# Substitutions in a minibinder for a Pseudonocardia polyketide cyclase/dehydrase

The target is a polyketide cyclase/dehydrase from Pseudonocardia, possibly one domain of the full protein.

Target sequence: MVGVQRVMTVRTPAETVLRYLSDHGNSEIWDPTVRSSTRSDGGGPIVVGAAWRTVAVWGGRESELDHTLQELTAGRVVFVAENPAVSATEEIVVEPAEGGGSVVSFHARVRLKGLLKLAAPFLRREFERHGDELERILPPVLERLQGSAPAPPP

Starting binder: SDEEFIRAARSVIRFYRSLARDLSLEEFAEIMAEQVIDSPDLSMEQKRLFLRALTRYAGKDDEYYEELLRRLRERSQ

A model of the two together, with the target as the first chain:
Amino acid sequence: MVGVQRVMTVRTPAETVLRYLSDHGNSEIWDPTVRSSTRSDGGGPIVVGAAWRTVAVWGGRESELDHTLQELTAGRVVFVAENPAVSATEEIVVEPAEGGGSVVSFHARVRLKGLLKLAAPFLRREFERHGDELERILPPVLERLQGSAPAPPP
Amino acid sequence: SDEEFIRAARSVIRFYRSLARDLSLEEFAEIMAEQVIDSPDLSMEQKRLFLRALTRYAGKDDEYYEELLRRLRERSQ
């Protein structure tokens, strides 16, 4: 099991942040390991059971995963992902912050299957690097969701 | 088969090398060897095959491989 967790504060209201992050197709914008994420269930509303085919890139190598929205509540989004090599969980918790913004907690975990387990130390390093990139990239993306409205006070 | 396992081992070695390009090849190979030797999921024969593939990947000789096998035998007691 390899995991990473990061916590970020943004000025965007929690409902807006949660709605954006519940659509895994948006991960093409904010997750540098995602090359594409396309609805695989025919489209429609984002509800539990919604599914995407995701092309992820690690170490310059592409892999395909099937992402499914497992949980969607007012403050929490959980995706599960699966392919023959890995199983993964992405948990996003969004809480209102003082001043109208949000505290966003991102927790990713991967279970490696078969021979990939042997290289968990190298993947842990890569996951930490990924978490650092996420902290840099995701907040500006979330802040732009309010492009036509005044930002809440700091 | 042994051939299928060796092919899979090479694939895994290459993938994780790409994630660890900041390490020297020797340092990478030592970390991988320790993970293989201590693996609870591989048979002794699978460990030997993996360590052979790793030795070849790292450009190391038979003396290096025999030392890895010695460590493997000592830790399997």

All structures and changes in binding described here were computed, not measured.

## Trial 1: S11D

S11, in the binder's first helix, only grazed the target's R61. S11D was predicted to be binding-neutral, so the starting design remained the parent, the best design so far. The aspartate also just brushed R61, probably too loosely for their opposite charges to matter.

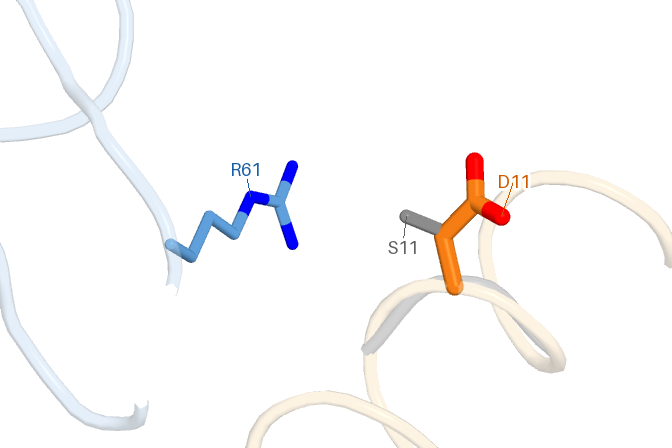
S11D beside the target's R61, with the old side chain in gray, the new one in orange and target residues in blue. Each close-up shows one of several predicted models, with close polar atoms joined by dashes; only those that persist from model to model count as bonds in the text.

## Trial 2: D22S

D22, in the loop after the binder's first helix, formed a salt bridge with the target's R125. For D22S, the predicted outcome was a loss of affinity, and it was dropped. Serine still hydrogen-bonded to R125, but a neutral hydroxyl is probably a poorer partner for arginine than a carboxylate.

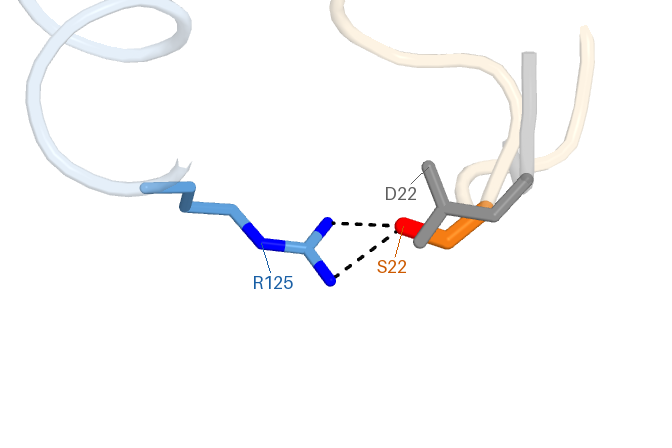
D22S with the target's R125.

## Trial 3: F15V/D41K

The binder's F15, in helix 1, lay against the target's W58, R61 and L116, while loop residue D41 paired with the target's K117. In the F15V/D41K variant, predicted recognition of the target was poorer than in the parent, and neither substitution was kept. The model could not place this variant reliably. Lost aromatic packing or repulsion between lysines could each be responsible.

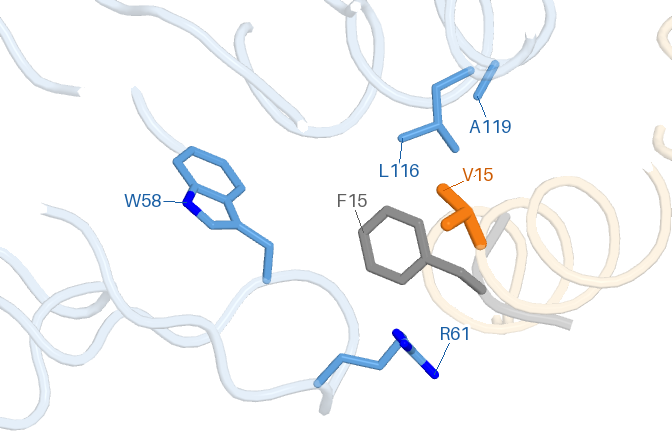
F15V with the target's W58, R61, L116 and A119.

## Trial 4: V36Y

V36, in the binder's second helix, touched the target's L118. V36Y was a large predicted loss for binding and was discarded. No dependable binding geometry emerged, though tyrosine may simply be too bulky for a space that suits valine.

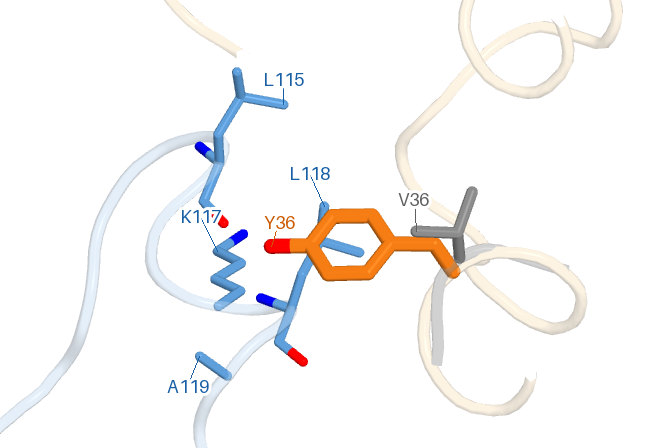
V36Y, overlaid on the parent's pose, with the target's L115, K117, L118 and A119.

## Trial 5: L42R

The binder's loop residue L42 also rested on the target's L118. With L42R, predicted affinity was essentially unchanged, and the parent stood. Arginine gave up that packing but hydrogen-bonded to the backbone of the target's G114, perhaps an even trade.

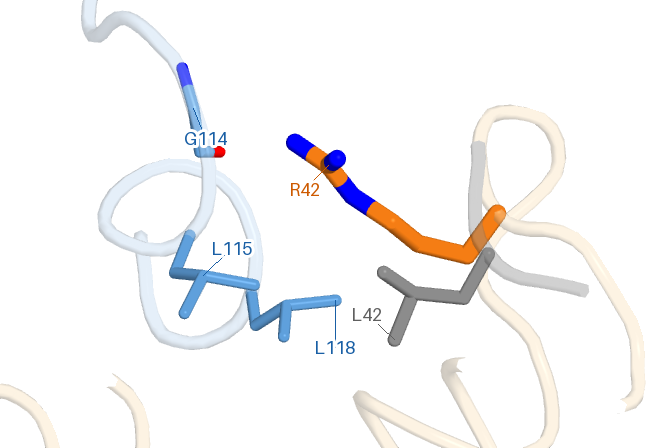
L42R with the target's G114, L115 and L118.

## Trial 6: V12A

V12, in binder helix 1, met the target's L115 and L116. In the V12A variant, predicted recognition improved, making it the new parent.

Alanine made no lasting contact itself. However, the binder's Y16 gained a hydrogen bond to the backbone of the target's L115 and packed against L118, while the binder's F15 left the target's W58. The smaller side chain may have let the helix settle more favorably.

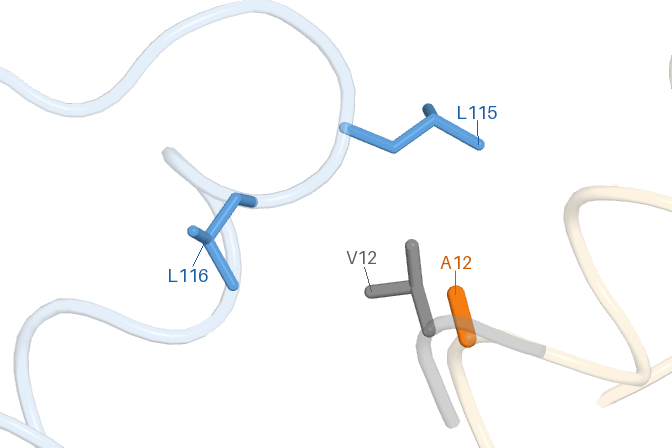
V12A with the target's L115 and L116.

## Trial 7: L19Q

L19, near the end of binder helix 1, contacted the target's L123. L19Q was a large loss for predicted binding and was rejected. Glutamine still reached L123, but the binder's S18 lost its hydrogen bond to the backbone of the target's G59. A side chain of different shape and polarity probably fitted this hydrophobic spot poorly.

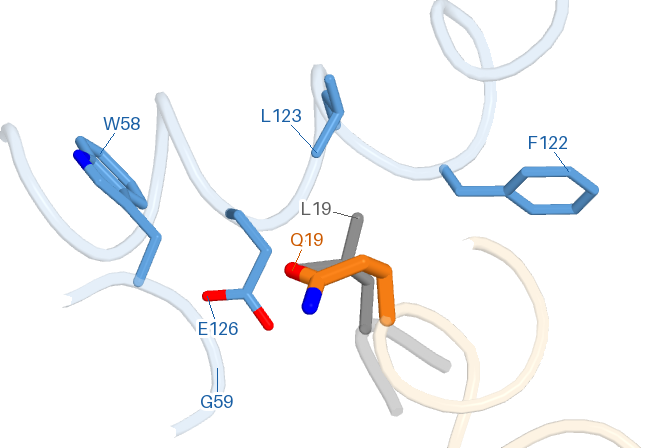
L19Q with the target's W58, G59, F122, L123 and E126.

## Trial 8: V36Q

This substitution returned to the binder's V36, next to the target's L118. The predicted result of V36Q was a steep fall in affinity, so valine stayed. The variant's placement was uncertain. Glutamine and tyrosine are both longer and more polar than valine, which suggests a need for something compact and nonpolar.

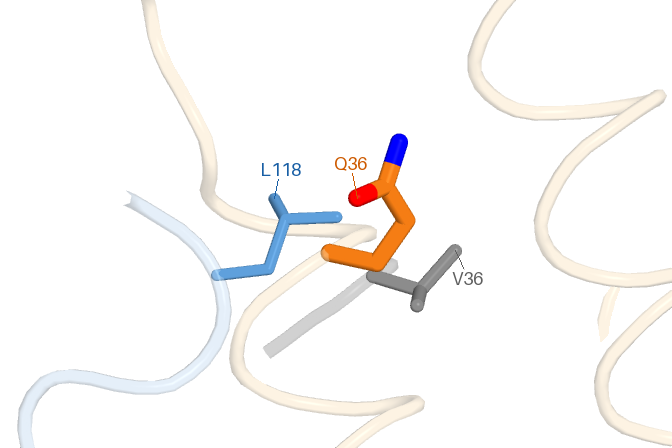
V36Q with the target's L118.

## Trial 9: Y16V

Y16, in binder helix 1, hydrogen-bonded to the backbone of the target's L115 and L116 and packed against L116, L118, A119 and F122. In the Y16V variant, predicted recognition about equaled the parent's, and tyrosine was retained.

Valine kept only the A119 and F122 contacts. Elsewhere, the binder's A12 reached the target's L115 and its D22 paired with the target's R129, possibly offsetting the lost hydrogen bonds.

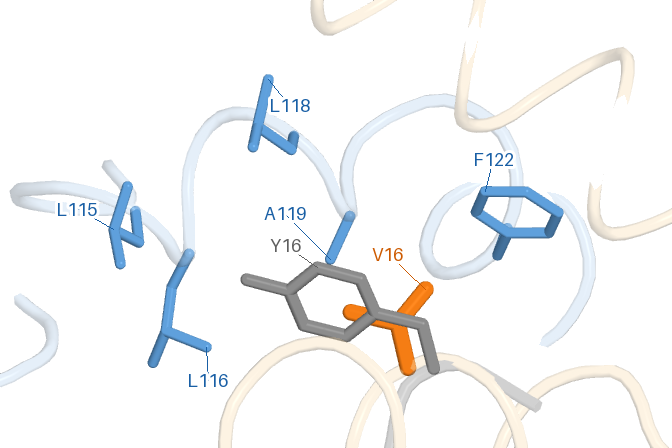
Y16V with the target's L115, L116, L118, A119 and F122.

## Trial 10: F5V

F5, early in binder helix 1, leaned on the target's L115. F5V was neutral for computed binding and was not adopted. Valine fell short of the target, and the binder's Y16 lost its hydrogen bond to the target's L116. Neither interaction seemed essential.

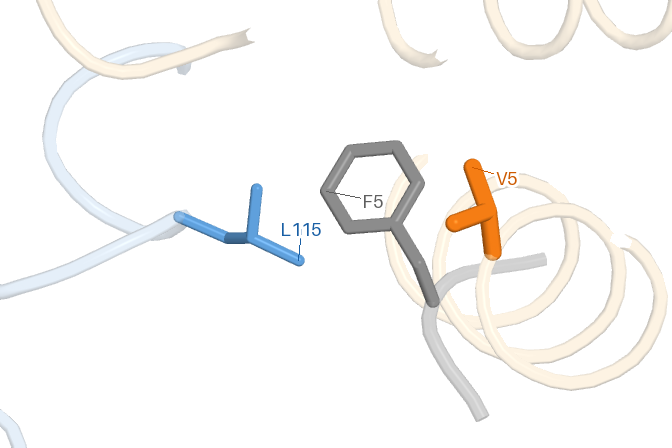
F5V with the target's L115.

## Trial 11: I6V/L25E

Neither I6, in binder helix 1, nor L25, in helix 2, had a persistent contact with the target. For I6V/L25E, the predicted outcome was a gain of affinity, and both joined V12A in the parent.

The new residues also stayed clear of the target, although the binder's D22 gained a salt bridge with the target's R129. Any effect was presumably indirect, and it cannot be assigned to either substitution alone.

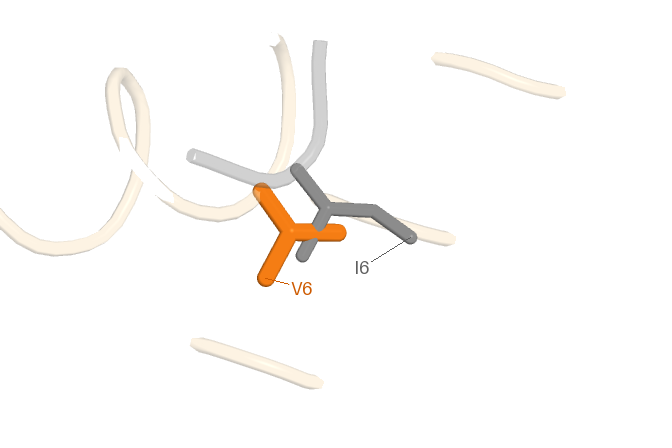
I6V, with no target residue near enough to be drawn.

## Trial 12: Y16A

The binder's Y16 still hydrogen-bonded to the target's L115 and L116 backbone and packed along the target helix as far as F122. In the Y16A variant, modelled recognition matched the parent's, which was kept.

Like valine, alanine held on to the target's A119 and F122, and the binder's F15 picked up the target's L112 and L116. Neighbors can apparently compensate for the ring: a residue with many contacts is not necessarily indispensable.

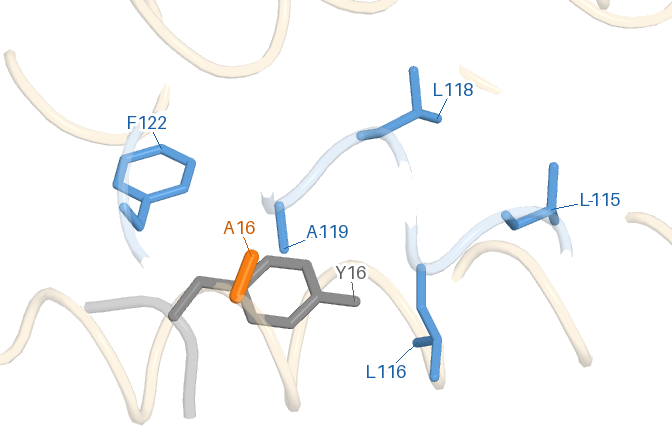
Y16A with the target's L115, L116, L118, A119 and F122.

## Trial 13: L19W

In this parent, the binder's L19 sat against the target's W58, L123 and E126. L19W was predicted to be a large loss for binding and was set aside. Tryptophan kept L123 but otherwise shifted to L116 and A119. The binder also lost the bonds from S18 to the target's G59 and from D22 to its R129, suggesting that the large ring disturbed the surrounding fit.

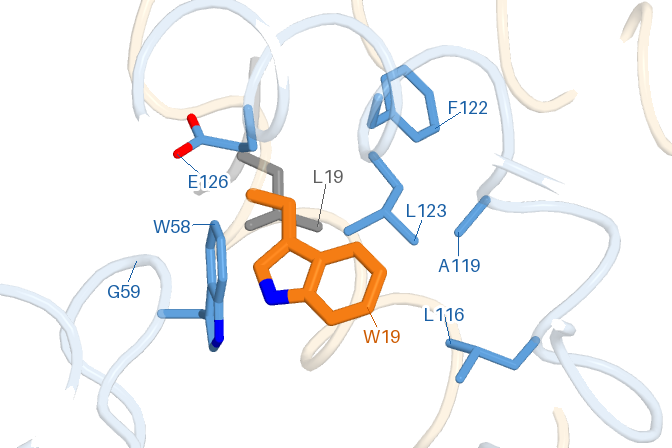
L19W with the target's W58, G59, L116, A119, F122, L123 and E126.

## Trial 14: L19I

Here the binder's L19, beside the target's W58, L123 and E126, was exchanged for its isomer. The predicted outcome for L19I was lower affinity, and leucine remained. Isoleucine touched the target's F122 and L123 but missed W58 and E126. The loss was milder than with glutamine or tryptophan, yet it suggests that shape matters here as well as hydrophobicity.

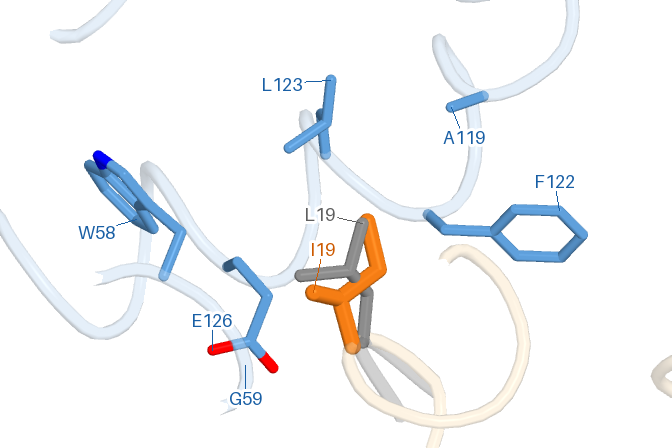
L19I with the target's W58, G59, A119, F122, L123 and E126.

## Trial 15: Q35L/F50P

Q35, in binder helix 2, lay on the target's L118 and P121, and F50, in helix 3, also met L118. In the Q35L/F50P variant, predicted recognition was far poorer, and the pair was abandoned. No trustworthy arrangement of the complex was found. Proline tends to disrupt helices, making F50P a plausible cause, but neither substitution was tested alone.

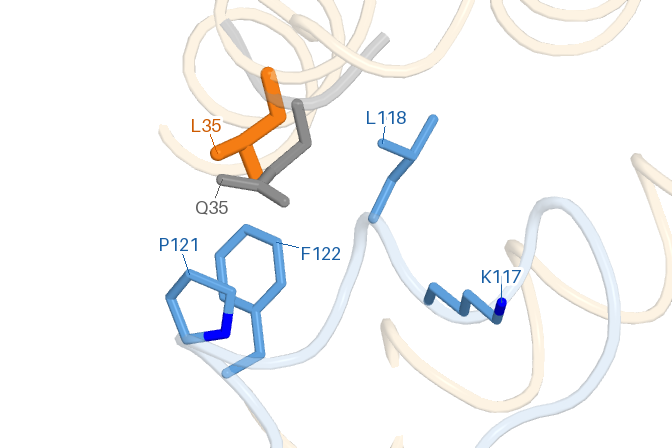
Q35L with the target's K117, L118, P121 and F122.

## Trial 16: F15N

By now the binder's F15 packed only against the target's R61. F15N was predicted to leave binding about the same and was not carried forward. Asparagine stayed against R61 and added a hydrogen bond to it, so an aromatic ring seemed optional. The binder's D22 lost its salt bridge with the target's R129 at no evident net cost.

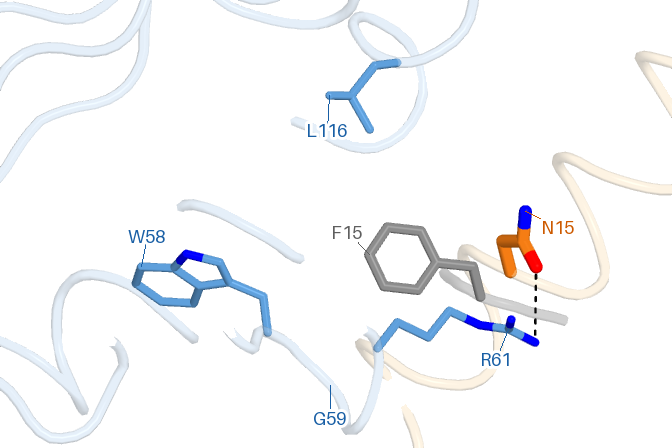
F15N with the target's W58, G59, R61 and L116.

## Trial 17: A20Q/L42K

The binder's loop residues A20 and L42 touched the target's F122 and L118, respectively. For A20Q/L42K, the prediction was a large loss of affinity, and the parent stood. The model gave no reliable picture of the contacts. The earlier tolerance of arginine at position 42 hints that glutamine crowded F122, but the two effects were not separated.

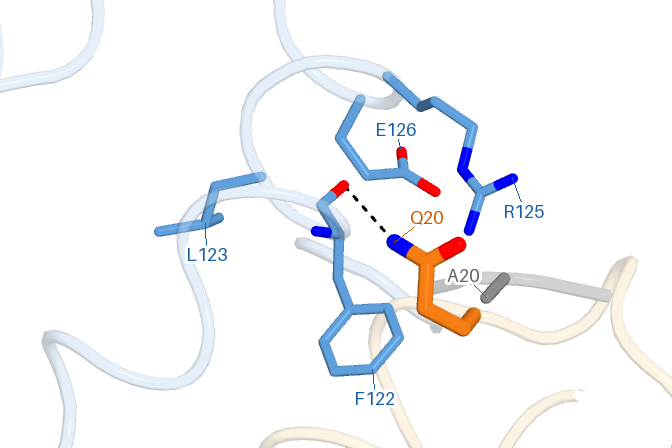
A20Q with the target's F122, L123, R125 and E126.

## Trial 18: E26L

E26, in binder helix 2, had no stable contact with the target. In the E26L variant, predicted recognition was poorer than in the parent, so glutamate stayed. Leucine made no contact either. The salt bridge from the binder's D22 to the target's R129 disappeared, but F15N had lost it without penalty, so the contacts do not explain this result.

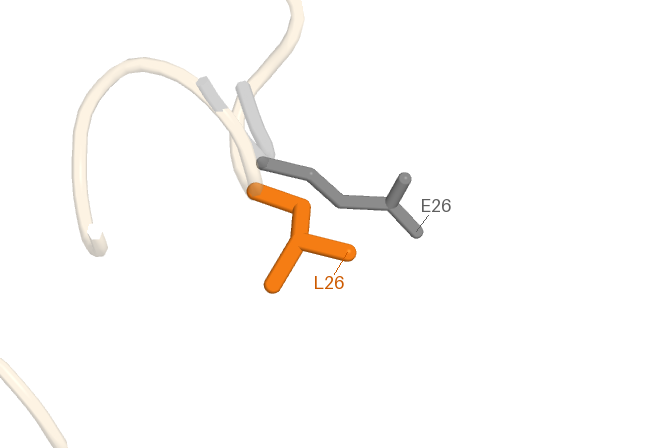
E26L, with no target residue close enough to be shown.

## Trial 19: L23Y

L23, in the loop between binder helices 1 and 2, rested on the target's F122. L23Y was a predicted gain for binding and became the new parent.

Tyrosine kept F122 and also reached the target's R125. Nearby, the binder's R21 formed a salt bridge with the target's E126, though it also came close to the like-charged R129. An aromatic ring can lie against both phenylalanine and arginine, which probably helped seat this loop.

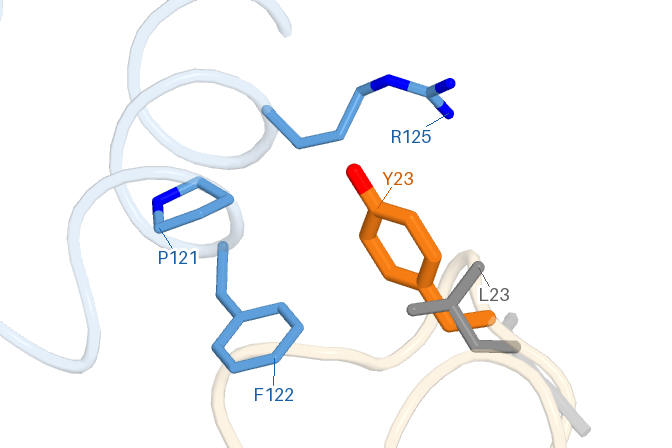
L23Y with the target's P121, F122 and R125.

## What this target wants from a binder

The best design carried I6V/V12A/L23Y/L25E. It was predicted to bind far better than the starting design, with a confidently modelled interface.

Final binder: SDEEFVRAARSAIRFYRSLARDYSEEEFAEIMAEQVIDSPDLSMEQKRLFLRALTRYAGKDDEYYEELLRRLRERSQ

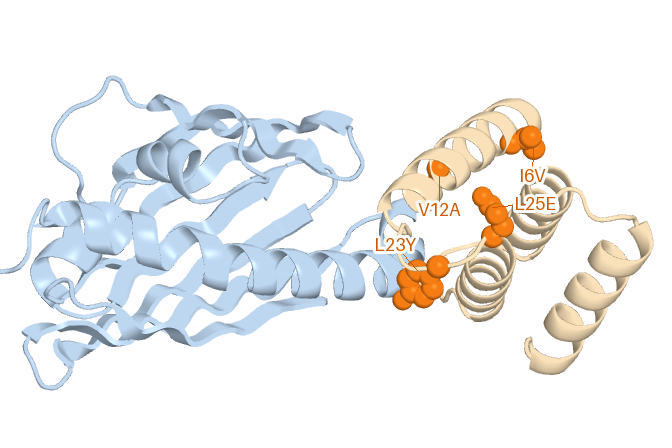
The final complex, with the target in pale blue, the binder in pale orange and the side chains that differ from the start as orange spheres.

The predictions favor a largely hydrophobic surface around the target's L118 and F122. The binder's Q35, V36, L42 and F50 covered L118, while its Y16, A20, Y23, F28, I31 and M32 surrounded F122. Not all of these were tested individually.

The strictest preferences were for leucine at binder position 19, against the target's W58 and L123, and for compact valine at 36. The predictions also favor alanine over valine at 12, tyrosine over leucine at 23, and an acidic residue at 22, facing the target's R125. Binder positions 5, 11, 15, 16 and 42 each tolerated quite different side chains.

The predictions argue against reshaping position 19, putting larger polar residues at 36, removing the charge at 22, or placing leucine at 26. More tentatively, since these were tried only in pairs, they discourage enlarging A20, reversing the charge of D41 opposite the target's K117, and introducing proline into the binder's third helix.